# Antibody variants against a cyclic nucleotide-binding domain protein

The target is a cyclic nucleotide-binding domain-containing protein from the Terrabacteria group, possibly just one domain of it.

Target sequence: MKKFTLFKNDPDSKFFPAGTTIFKAGETGDCMYIIQEGEVNILLGDHIIETAGSDELVGEMALIDTDLRSATAVTKSDCTLVPIDKKRFTILVQQHPYFPLQVMQVLADRLRKMNAKEQTISKVV

Starting antibody Fv: VH: QVQLQQSGPRLVRPSQTLSLTCAISGDSISKEGGVWSWIRQSPSRGLEWLGRTFYSGKFNNDYAVSVKSRITVNPDTSRNQFTLQLNSVTPEDTALYYCARDMDKKSSTSFAYWGQGTLVTVSS VL: QSALTQPASVSGSPGQSITISCTGTSSNIGYFDNISWYQQHPDKAPKVLLYDVSKRPSGVSSRFSGSKSGNTASLTISGLQAEDQADYHCSSLSVGADIVFGGGTKLTVL

The predicted pose of the binder on its target:
């Protein structure tokens, strides 16, 4: 997953102890998060589909696509997260033109992983 | 250095609300990285984690699945304390109740500091 | 019943080593390293001995060590002493975010 190192010393970071639900699938969301320290599990239903680590991005779909969370996020470890709302996202796009390219690369990687899974599932069935 | 002092009634009638208070000294409930829990102990169930509160931009709460419909944990920054409210109690809620602070930042699910314990009996 | 299974009691003689097991599932001990051990003397609150499987807080004797394999965590007490006679509890984080405990083990020093 693409690393977002711009936020390593971000003053807006928030502490989340292990086992905290950051957001649930179906909820409205107004920000995405960069993981400064720790790991976050991404769940669909009861299944962990991905674990994101330091300098990685979670919760972007509520900001980029619709305002609804597409998955549930629960901290696997103690985490420090940087919330990025629409206002801050816009400022980052203006001041750091590479930042939106990094976000697009994360989406492309996730799409490639989904396509690879679809091929594997089709061959098994 | 962190000390937790509990208070509250020792007898509660069935269907009423159990309310306990944990006063904090040597630390602040609004300090980021601090995680404050309620845990109970009974002969039939052993130790049971009930819930926690922690400050991260605002106060956040997590509750154990078994009690989440009945529990509220309330931080109070002005008194530097947090309370347990457990609604609609039954005799199965009879237990020794502890408040606790998790170990700092790196081990928030390990309980390093404990209150003295309060035995609460639920009976008519 | 407790989410984590511990033996009800264990015993040992001074100077010996003993091991207390804590067995869970792939939804707790098998997945998470947020595993702790507590010592509890009569009429006292639990005291943390180990966290994150095997790490000791400052002031805890190196006679206490921890490990895990699969769904089972283990506490080992070496050089057993009379003051080690107490109840011992394990805990783990679980999927679903609850913190769960074992039923406790009474250690008797003979």
């Amino acid at each position: 997953m693409k690393k977002f190192t711009l936020f390593k010393n971000d003053p807006d970071s928030k502490f989340f102890p292990a086992g905290t639900t950051i957001f649930k699938a179906g909820e409205t969301g107004d920000c995405m998060y960069i993981i400064q320290e720790g790991e976050v599990n991404i769940l669909l239903g009861d299944h962990i589909i991905e674990t994101a680590g330091s300098d990685e991005l979670v919760g972007e779909m509520a900001l980029i696509d619709t305002d609804l969370r597409s998955a549930t996020a629960v901290t696997k470890s103690d985490c420090t997260l940087v919330p990025i709302d629409k206002k801050r996202f816009t400022i980052l796009v203006q001041q750091h033109p590479y930042f939106p390219l990094q976000v697009m690369q994360v989406l492309a990687d996730r799409l490639r992983k989904m396509n690879a899974k679809e091929q594997t599932i089709s061959k098994v069935v | 250095q962190v000390q937790l002092q509990q208070s509250g009634p020792r007898l509660v009638r069935p269907s009423q609300t159990l309310s306990l208070t944990c006063a904090i000294s040597g630390d602040s409930i609004s300090k980021e990285g601090g995680v404050w829990s309620w845990i109970r102990q009974s002969p039939s169930r052993g130790l049971e984690w009930l819930g926690r509160t922690f400050y991260s931009g605002k106060f956040n709460n997590d509750y154990a699945v078994s009690v989440k419909s009945r529990i509220t944990v309330n931080p109070d920054t002005s008194r530097n304390q947090f309370t347990l409210q457990l609604n609609s109690v039954t005799p199965e809620d009879t237990a020794l109740y502890y408040c606790a602070r998790d170990m700092d930042k790196k081990s928030s699910t390990s309980f390093a500091y404990w209150g003295q314990g309060t035995l609460v009996t639920v009976s008519s | 019943q407790s989410a984590l299974t511990q033996p009800a009691s264990v015993s040992g003689s001074p100077g010996q080593s003993i091991t207390i097991s804590c067995t869970g599932t792939s939804s707790n001990i098998g997945y998470f390293d947020n595993i702790s051990w507590y010592q509890q003397h009569p009429d006292k609150a639990p005291k943390v001995l180990l966290y994150d499987v095997s790490k000791r807080p400052s002031g805890v004797s190196s006679r206490f060590s921890g490990s895990k394999s699969g769904n089972t965590a283990s506490l080992t007490i070496s050089g057993l002493q009379a003051e080690d006679q107490a109840d011992y509890h394990c805990s783990s984080l679980s999927v679903g975010a609850d913190i769960v405990f074992g039923g406790g083990t009474k250690l008797t020093v003979l």

The site centers on a strand and loop running from target Phe15 to Thr21, flanked by Asn41, Ile48, Lys76 and Asp78. Antibody residues are marked heavy or light, and numbering is sequential along each chain. All structures and outcomes here reflect a computer prediction of the interface, not a laboratory measurement. Each candidate is made from the current lead, initially the starting design, and compared with it.

## The light chain and CDR-H3 around target Ala18

What does light N34V do in CDR-L1? Predicted binding is weaker. Light Asn34 only grazes target Ala18 and Lys76, yet with valine the antibody cannot be placed reliably. Such slight contacts do not explain the loss, though the polar amide may help shape the loop.

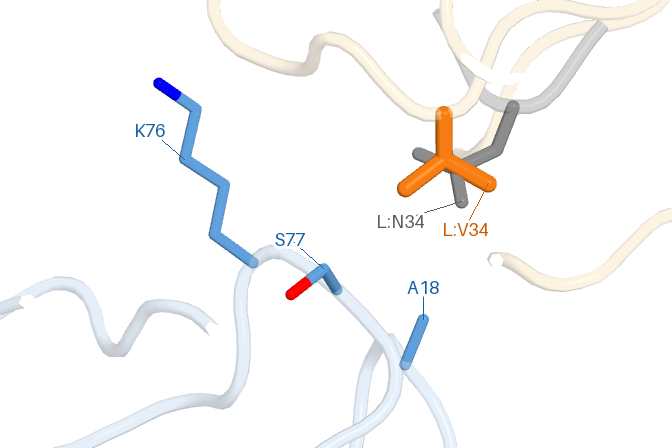
Light N34V, with the old side chain in gray, the new one in orange, and target Ala18, Lys76 and Ser77 in blue. Only one of the repeated predictions is pictured each time, with dashes for its possible hydrogen bonds; some don't hold up in repeat predictions, and the text doesn't count them.

How does light L93F fare in CDR-L3? It is strongly disfavored by the calculation. Light Leu93 rests against target Ala18 and Gly19, and the phenylalanine candidate has no dependable pose. That stretch of the target offers mostly backbone, which may leave a rigid ring little room to settle.

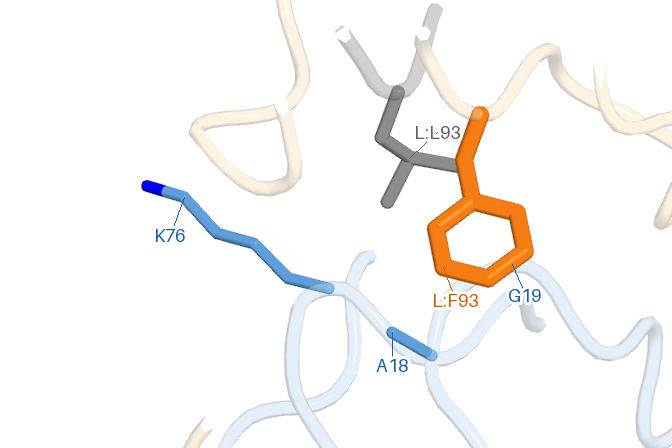
Light L93F beside target Ala18, Gly19 and Lys76.

What happens with heavy K105Y in CDR-H3? The mutation is predicted to be neutral and is not kept. Heavy Lys105 just brushes target Asp78, and tyrosine finds no consistent partner. The opposite charges of lysine and aspartate apparently contribute little here.

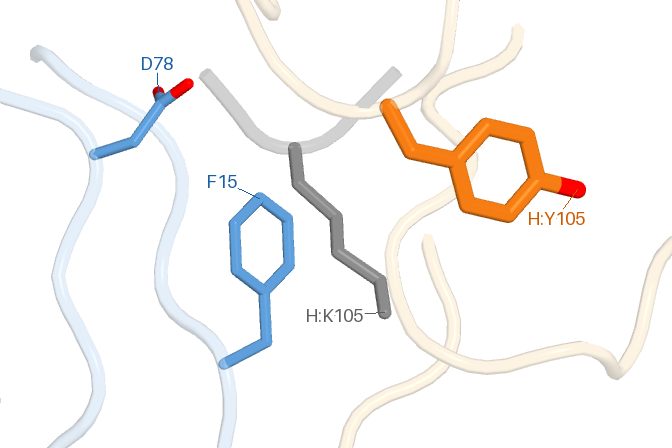
Heavy K105Y with target Phe15 and Asp78.

What about light L93W? It is predicted to be deleterious, so leucine stays. Its fit against target Ala18 and Gly19 again gives way to an uncertain placement. Tryptophan costs less than the smaller phenylalanine, suggesting that shape matters here as well as volume.

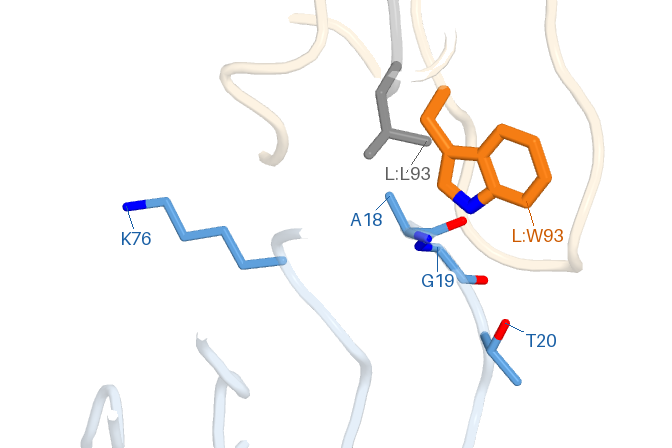
Light L93W near target Ala18, Gly19, Thr20 and Lys76.

## The flanks at target Asn41 and Asp78

How does light Y31S affect CDR-L1? Predicted binding is stronger, and this candidate becomes the current lead. Light Tyr31 hydrogen-bonds to target Asn41 and lies against Asn41, Ile48 and Lys76, whereas serine only skims Lys76. The contacts do not account for the gain.

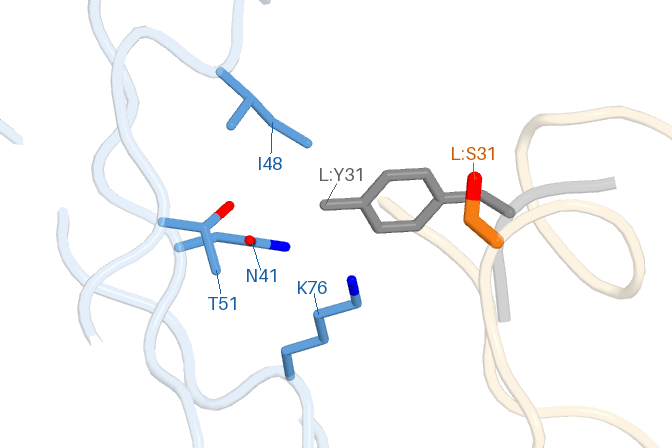
Light Y31S with target Asn41, Ile48, Thr51 and Lys76.

What follows from heavy S108V in CDR-H3? Predicted binding is much weaker. Heavy Ser108 sits against target Pro17, hydrogen-bonds to the backbone of Ala18, and engages Asp78 through both its side chain and its backbone. With valine, no reliable pose emerges. Losing the hydroxyl and adding a branched, nonpolar group probably disrupts this close polar network.

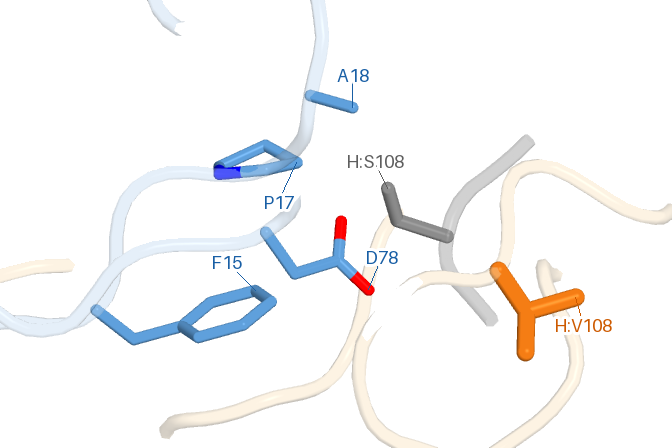
Heavy S108V laid onto the earlier design's pose, with target Phe15, Pro17, Ala18 and Asp78.

## The loops facing target Gly19

And the neighboring mutation, heavy T109F? The calculation disfavors it. Heavy Thr109 has only a glancing contact with target Ala18, and phenylalanine merely brushes Ala18 and Gly19. Heavy Ser108 gains packing against target Ala18, but the backbone of heavy Ser107 loses its hydrogen bond to target Asp78. The ring may disturb the loop while burying little surface.

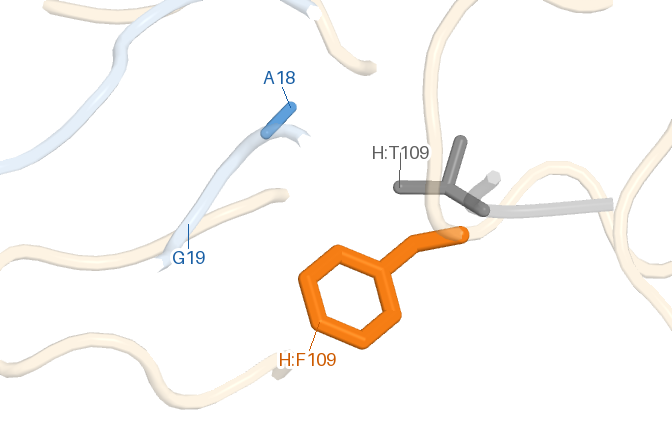
Heavy T109F beside target Ala18 and Gly19.

What does light A97G do in CDR-L3? It is predicted to be beneficial and joins light Ser31 in the current lead. Light Ala97 touches target Gly19 in the starting design but has no stable contact once Ser31 is present. Glycine lightly meets target Gly19 and Val74. Meanwhile, light Val95 comes to rest on target Ile48, and the backbone of heavy Ser108 loses its hydrogen bond to target Asp78. Glycine's flexibility may let CDR-L3 settle toward the hydrophobic surface.

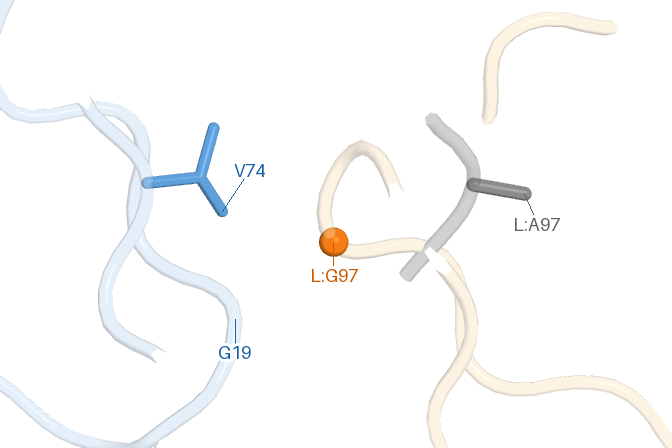
Light A97G, with the old binder laid onto the new pose, near target Gly19 and Val74.

How does light G97Q compare? Predicted binding is weaker, and glycine stays. Glutamine makes firmer contact with target Gly19 and hydrogen-bonds to Thr21, while heavy Ser108 regains its backbone bond to target Asp78. A close approach of like charges, heavy Lys68 and target Lys24, also disappears. However, light Val95 leaves target Ile48 and heavy Asp62 leaves target Thr20. That lost packing plausibly outweighs the gains.

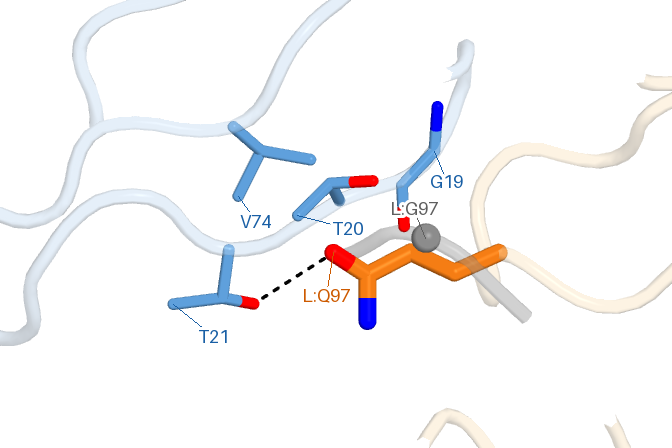
Light G97Q with target Gly19, Thr20, Thr21 and Val74.

## CDR-L1 beside target Lys76

What is the effect of light F32W? It is disfavored by the calculation. Light Phe32 leans on target Lys76, and tryptophan extends the contact to Thr75. Heavy Ser56 also gains packing against target Phe15. But heavy Phe54 and Asp62 both lose their packing with target Thr20, as does light Val95 with target Ile48. The larger ring seems to gain local surface at the expense of the wider fit.

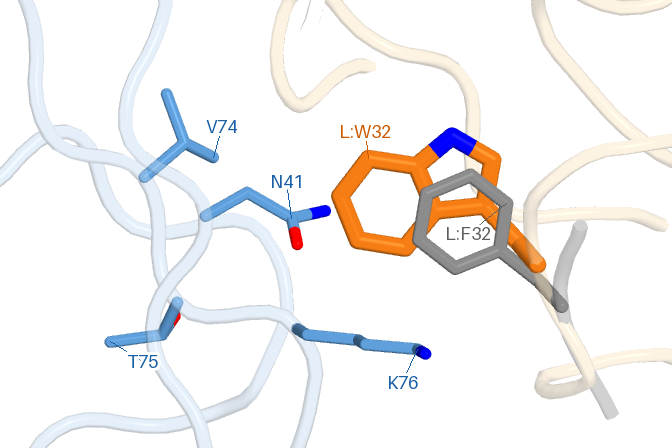
Light F32W near target Asn41, Val74, Thr75 and Lys76.

What does light S31Y do in this background? Predicted binding is stronger, making this candidate the current lead. Where serine scarcely reaches target Lys76, tyrosine restores the hydrogen bond to Asn41 and the packing against Asn41, Ile48 and Lys76. Its ring suits the nonpolar parts of those side chains, and its hydroxyl suits the amide.

Serine is thus preferred alongside light Ala97, and tyrosine alongside light Gly97. Nothing else differs between the two comparisons, so the positions appear coupled, perhaps because glycine lets both loops meet the target comfortably.

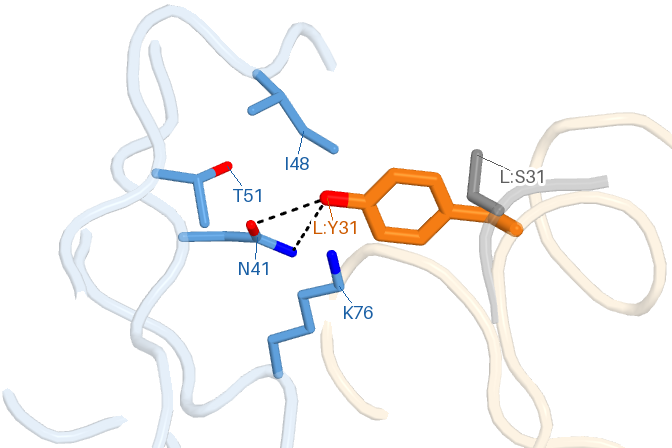
Light S31Y with target Asn41, Ile48, Thr51 and Lys76.

## CDR-L3 between target Gly19 and Leu43

How does light G97S fare with light Tyr31 present? It is predicted to be strongly deleterious. Serine replaces glycine's faint contacts with packing against target Gly19 and a hydrogen bond to its backbone. Yet heavy Asp62 loses both its contact with target Thr20 and its bond to the Thr21 backbone, and light Val95 loses target Leu43. As with glutamine, a side chain here appears to compromise contacts elsewhere, though size alone cannot explain why serine costs more.

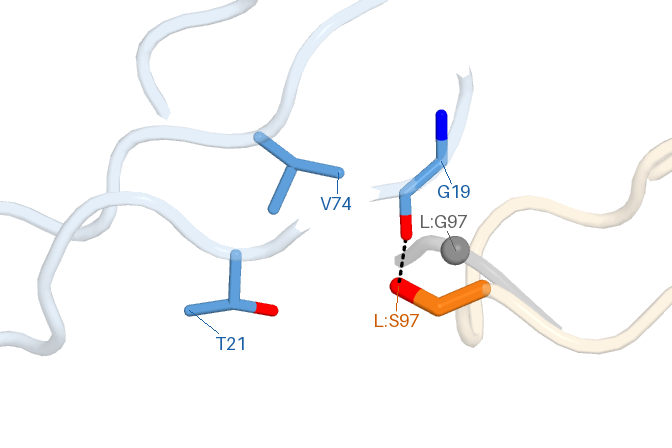
Light G97S beside target Gly19, Thr21 and Val74.

What comes of light V95A? Predicted binding is weaker. Light Val95 nestles against target Leu43 and Ile48, while alanine hardly reaches Ile48. Light Tyr31 gains a hydrogen bond to target Thr51, but this apparently cannot make up for leaving the hydrophobic patch less covered.

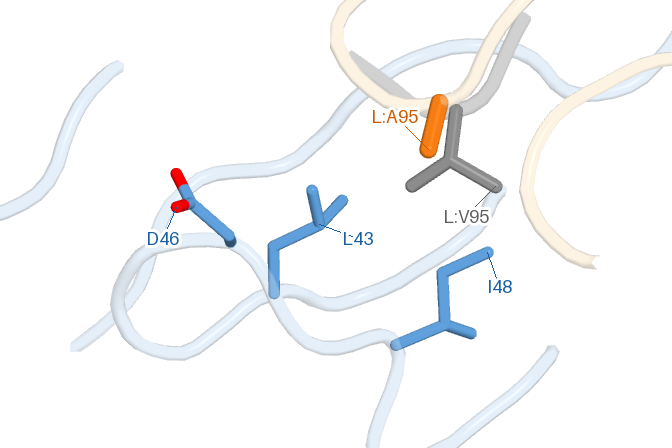
Light V95A with target Leu43, Asp46 and Ile48.

## The strands at target Phe15 and Ile48

What does heavy S56W do in CDR-H2? The calculation strongly disfavors it. Heavy Ser56 hydrogen-bonds to the backbone of target Phe15, and the tryptophan candidate yields no trustworthy arrangement. A small hydroxyl can approach a strand's backbone closely, where a bulky indole probably cannot.

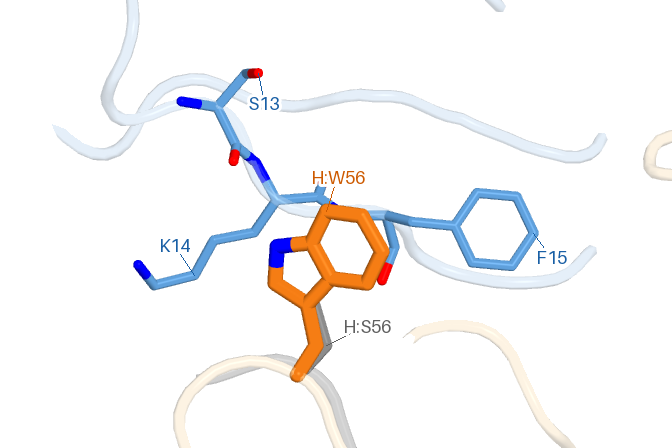
Heavy S56W laid onto the earlier design's pose, with target Ser13, Lys14 and Phe15.

How does light Y31L compare with the current lead? Predicted binding is much weaker, so tyrosine stays. Leucine keeps contact with target Ile48 but trades Asn41 and Lys76 for Asp46 and His47, and the antibody shifts position. Heavy Glu32, Val35 and Phe54 move onto target Phe15. Heavy Phe54 loses target Phe16 and Thr20, and heavy Asp62 also loses Thr20. Leucine cannot hydrogen-bond through its side chain and may draw the loop toward a less suitable patch.

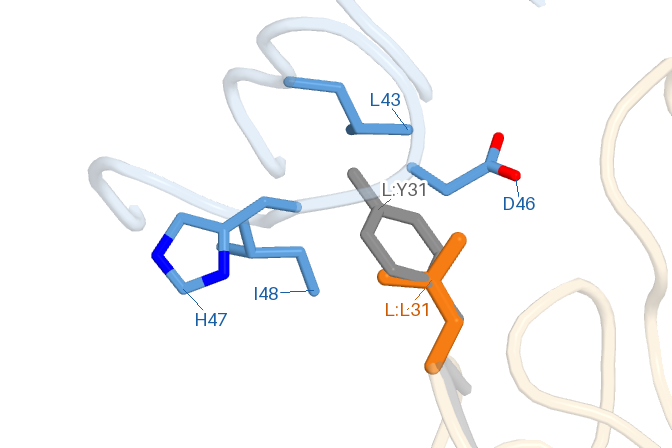
Light Y31L, with the old binder laid onto the new pose, near target Leu43, Asp46, His47 and Ile48.

## The whole interface

The best design overall is the candidate produced by light S31Y. Because that mutation restores the original tyrosine, the design differs from the start only by light A97G. Its predicted binding is much stronger than the start's, and its interface is modelled with confidence.

Its sequence: VH: QVQLQQSGPRLVRPSQTLSLTCAISGDSISKEGGVWSWIRQSPSRGLEWLGRTFYSGKFNNDYAVSVKSRITVNPDTSRNQFTLQLNSVTPEDTALYYCARDMDKKSSTSFAYWGQGTLVTVSS VL: QSALTQPASVSGSPGQSITISCTGTSSNIGYFDNISWYQQHPDKAPKVLLYDVSKRPSGVSSRFSGSKSGNTASLTISGLQAEDQADYHCSSLSVGGDIVFGGGTKLTVL

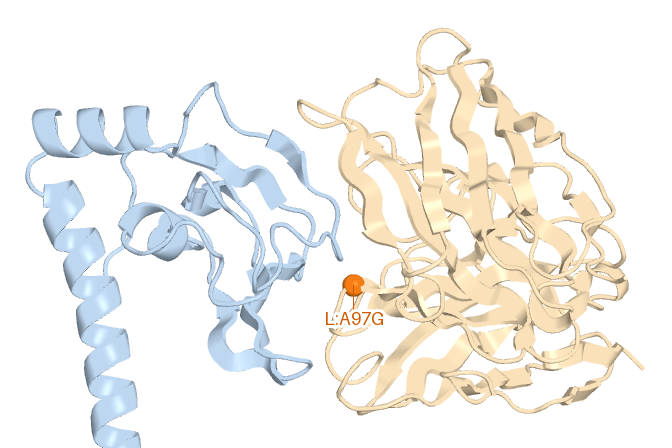
The whole final complex, with the target in pale blue, the binder in pale orange and the change from the start, light A97G, marked by orange spheres.

What does this target want from a binder? The predictions favor a close fit around its Pro17 to Thr21 loop. Heavy Val35, Arg52, Phe54 and framework Asp62 help provide that fit, although no candidate tests them directly. Small hydroxyl side chains are preferred at heavy 56, facing the backbone of target Phe15, and at heavy 108, facing target Ala18 and Asp78.

On the light chain, the predictions favor aliphatic side chains at Leu93, against target Ala18 and Gly19, and at Val95, over target Leu43 and Ile48. They also favor light Phe32 on target Lys76, glycine at light 97 and, given that glycine, light Tyr31 reaching target Asn41.

They disfavor aromatic rings at light 93, heavy 56 and heavy 109, a larger ring at light 32, valine at light 34 or heavy 108, leucine at light 31 and a shorter side chain at light 95. They also disfavor polar side chains at light 97, where a new hydrogen bond comes with lost packing elsewhere.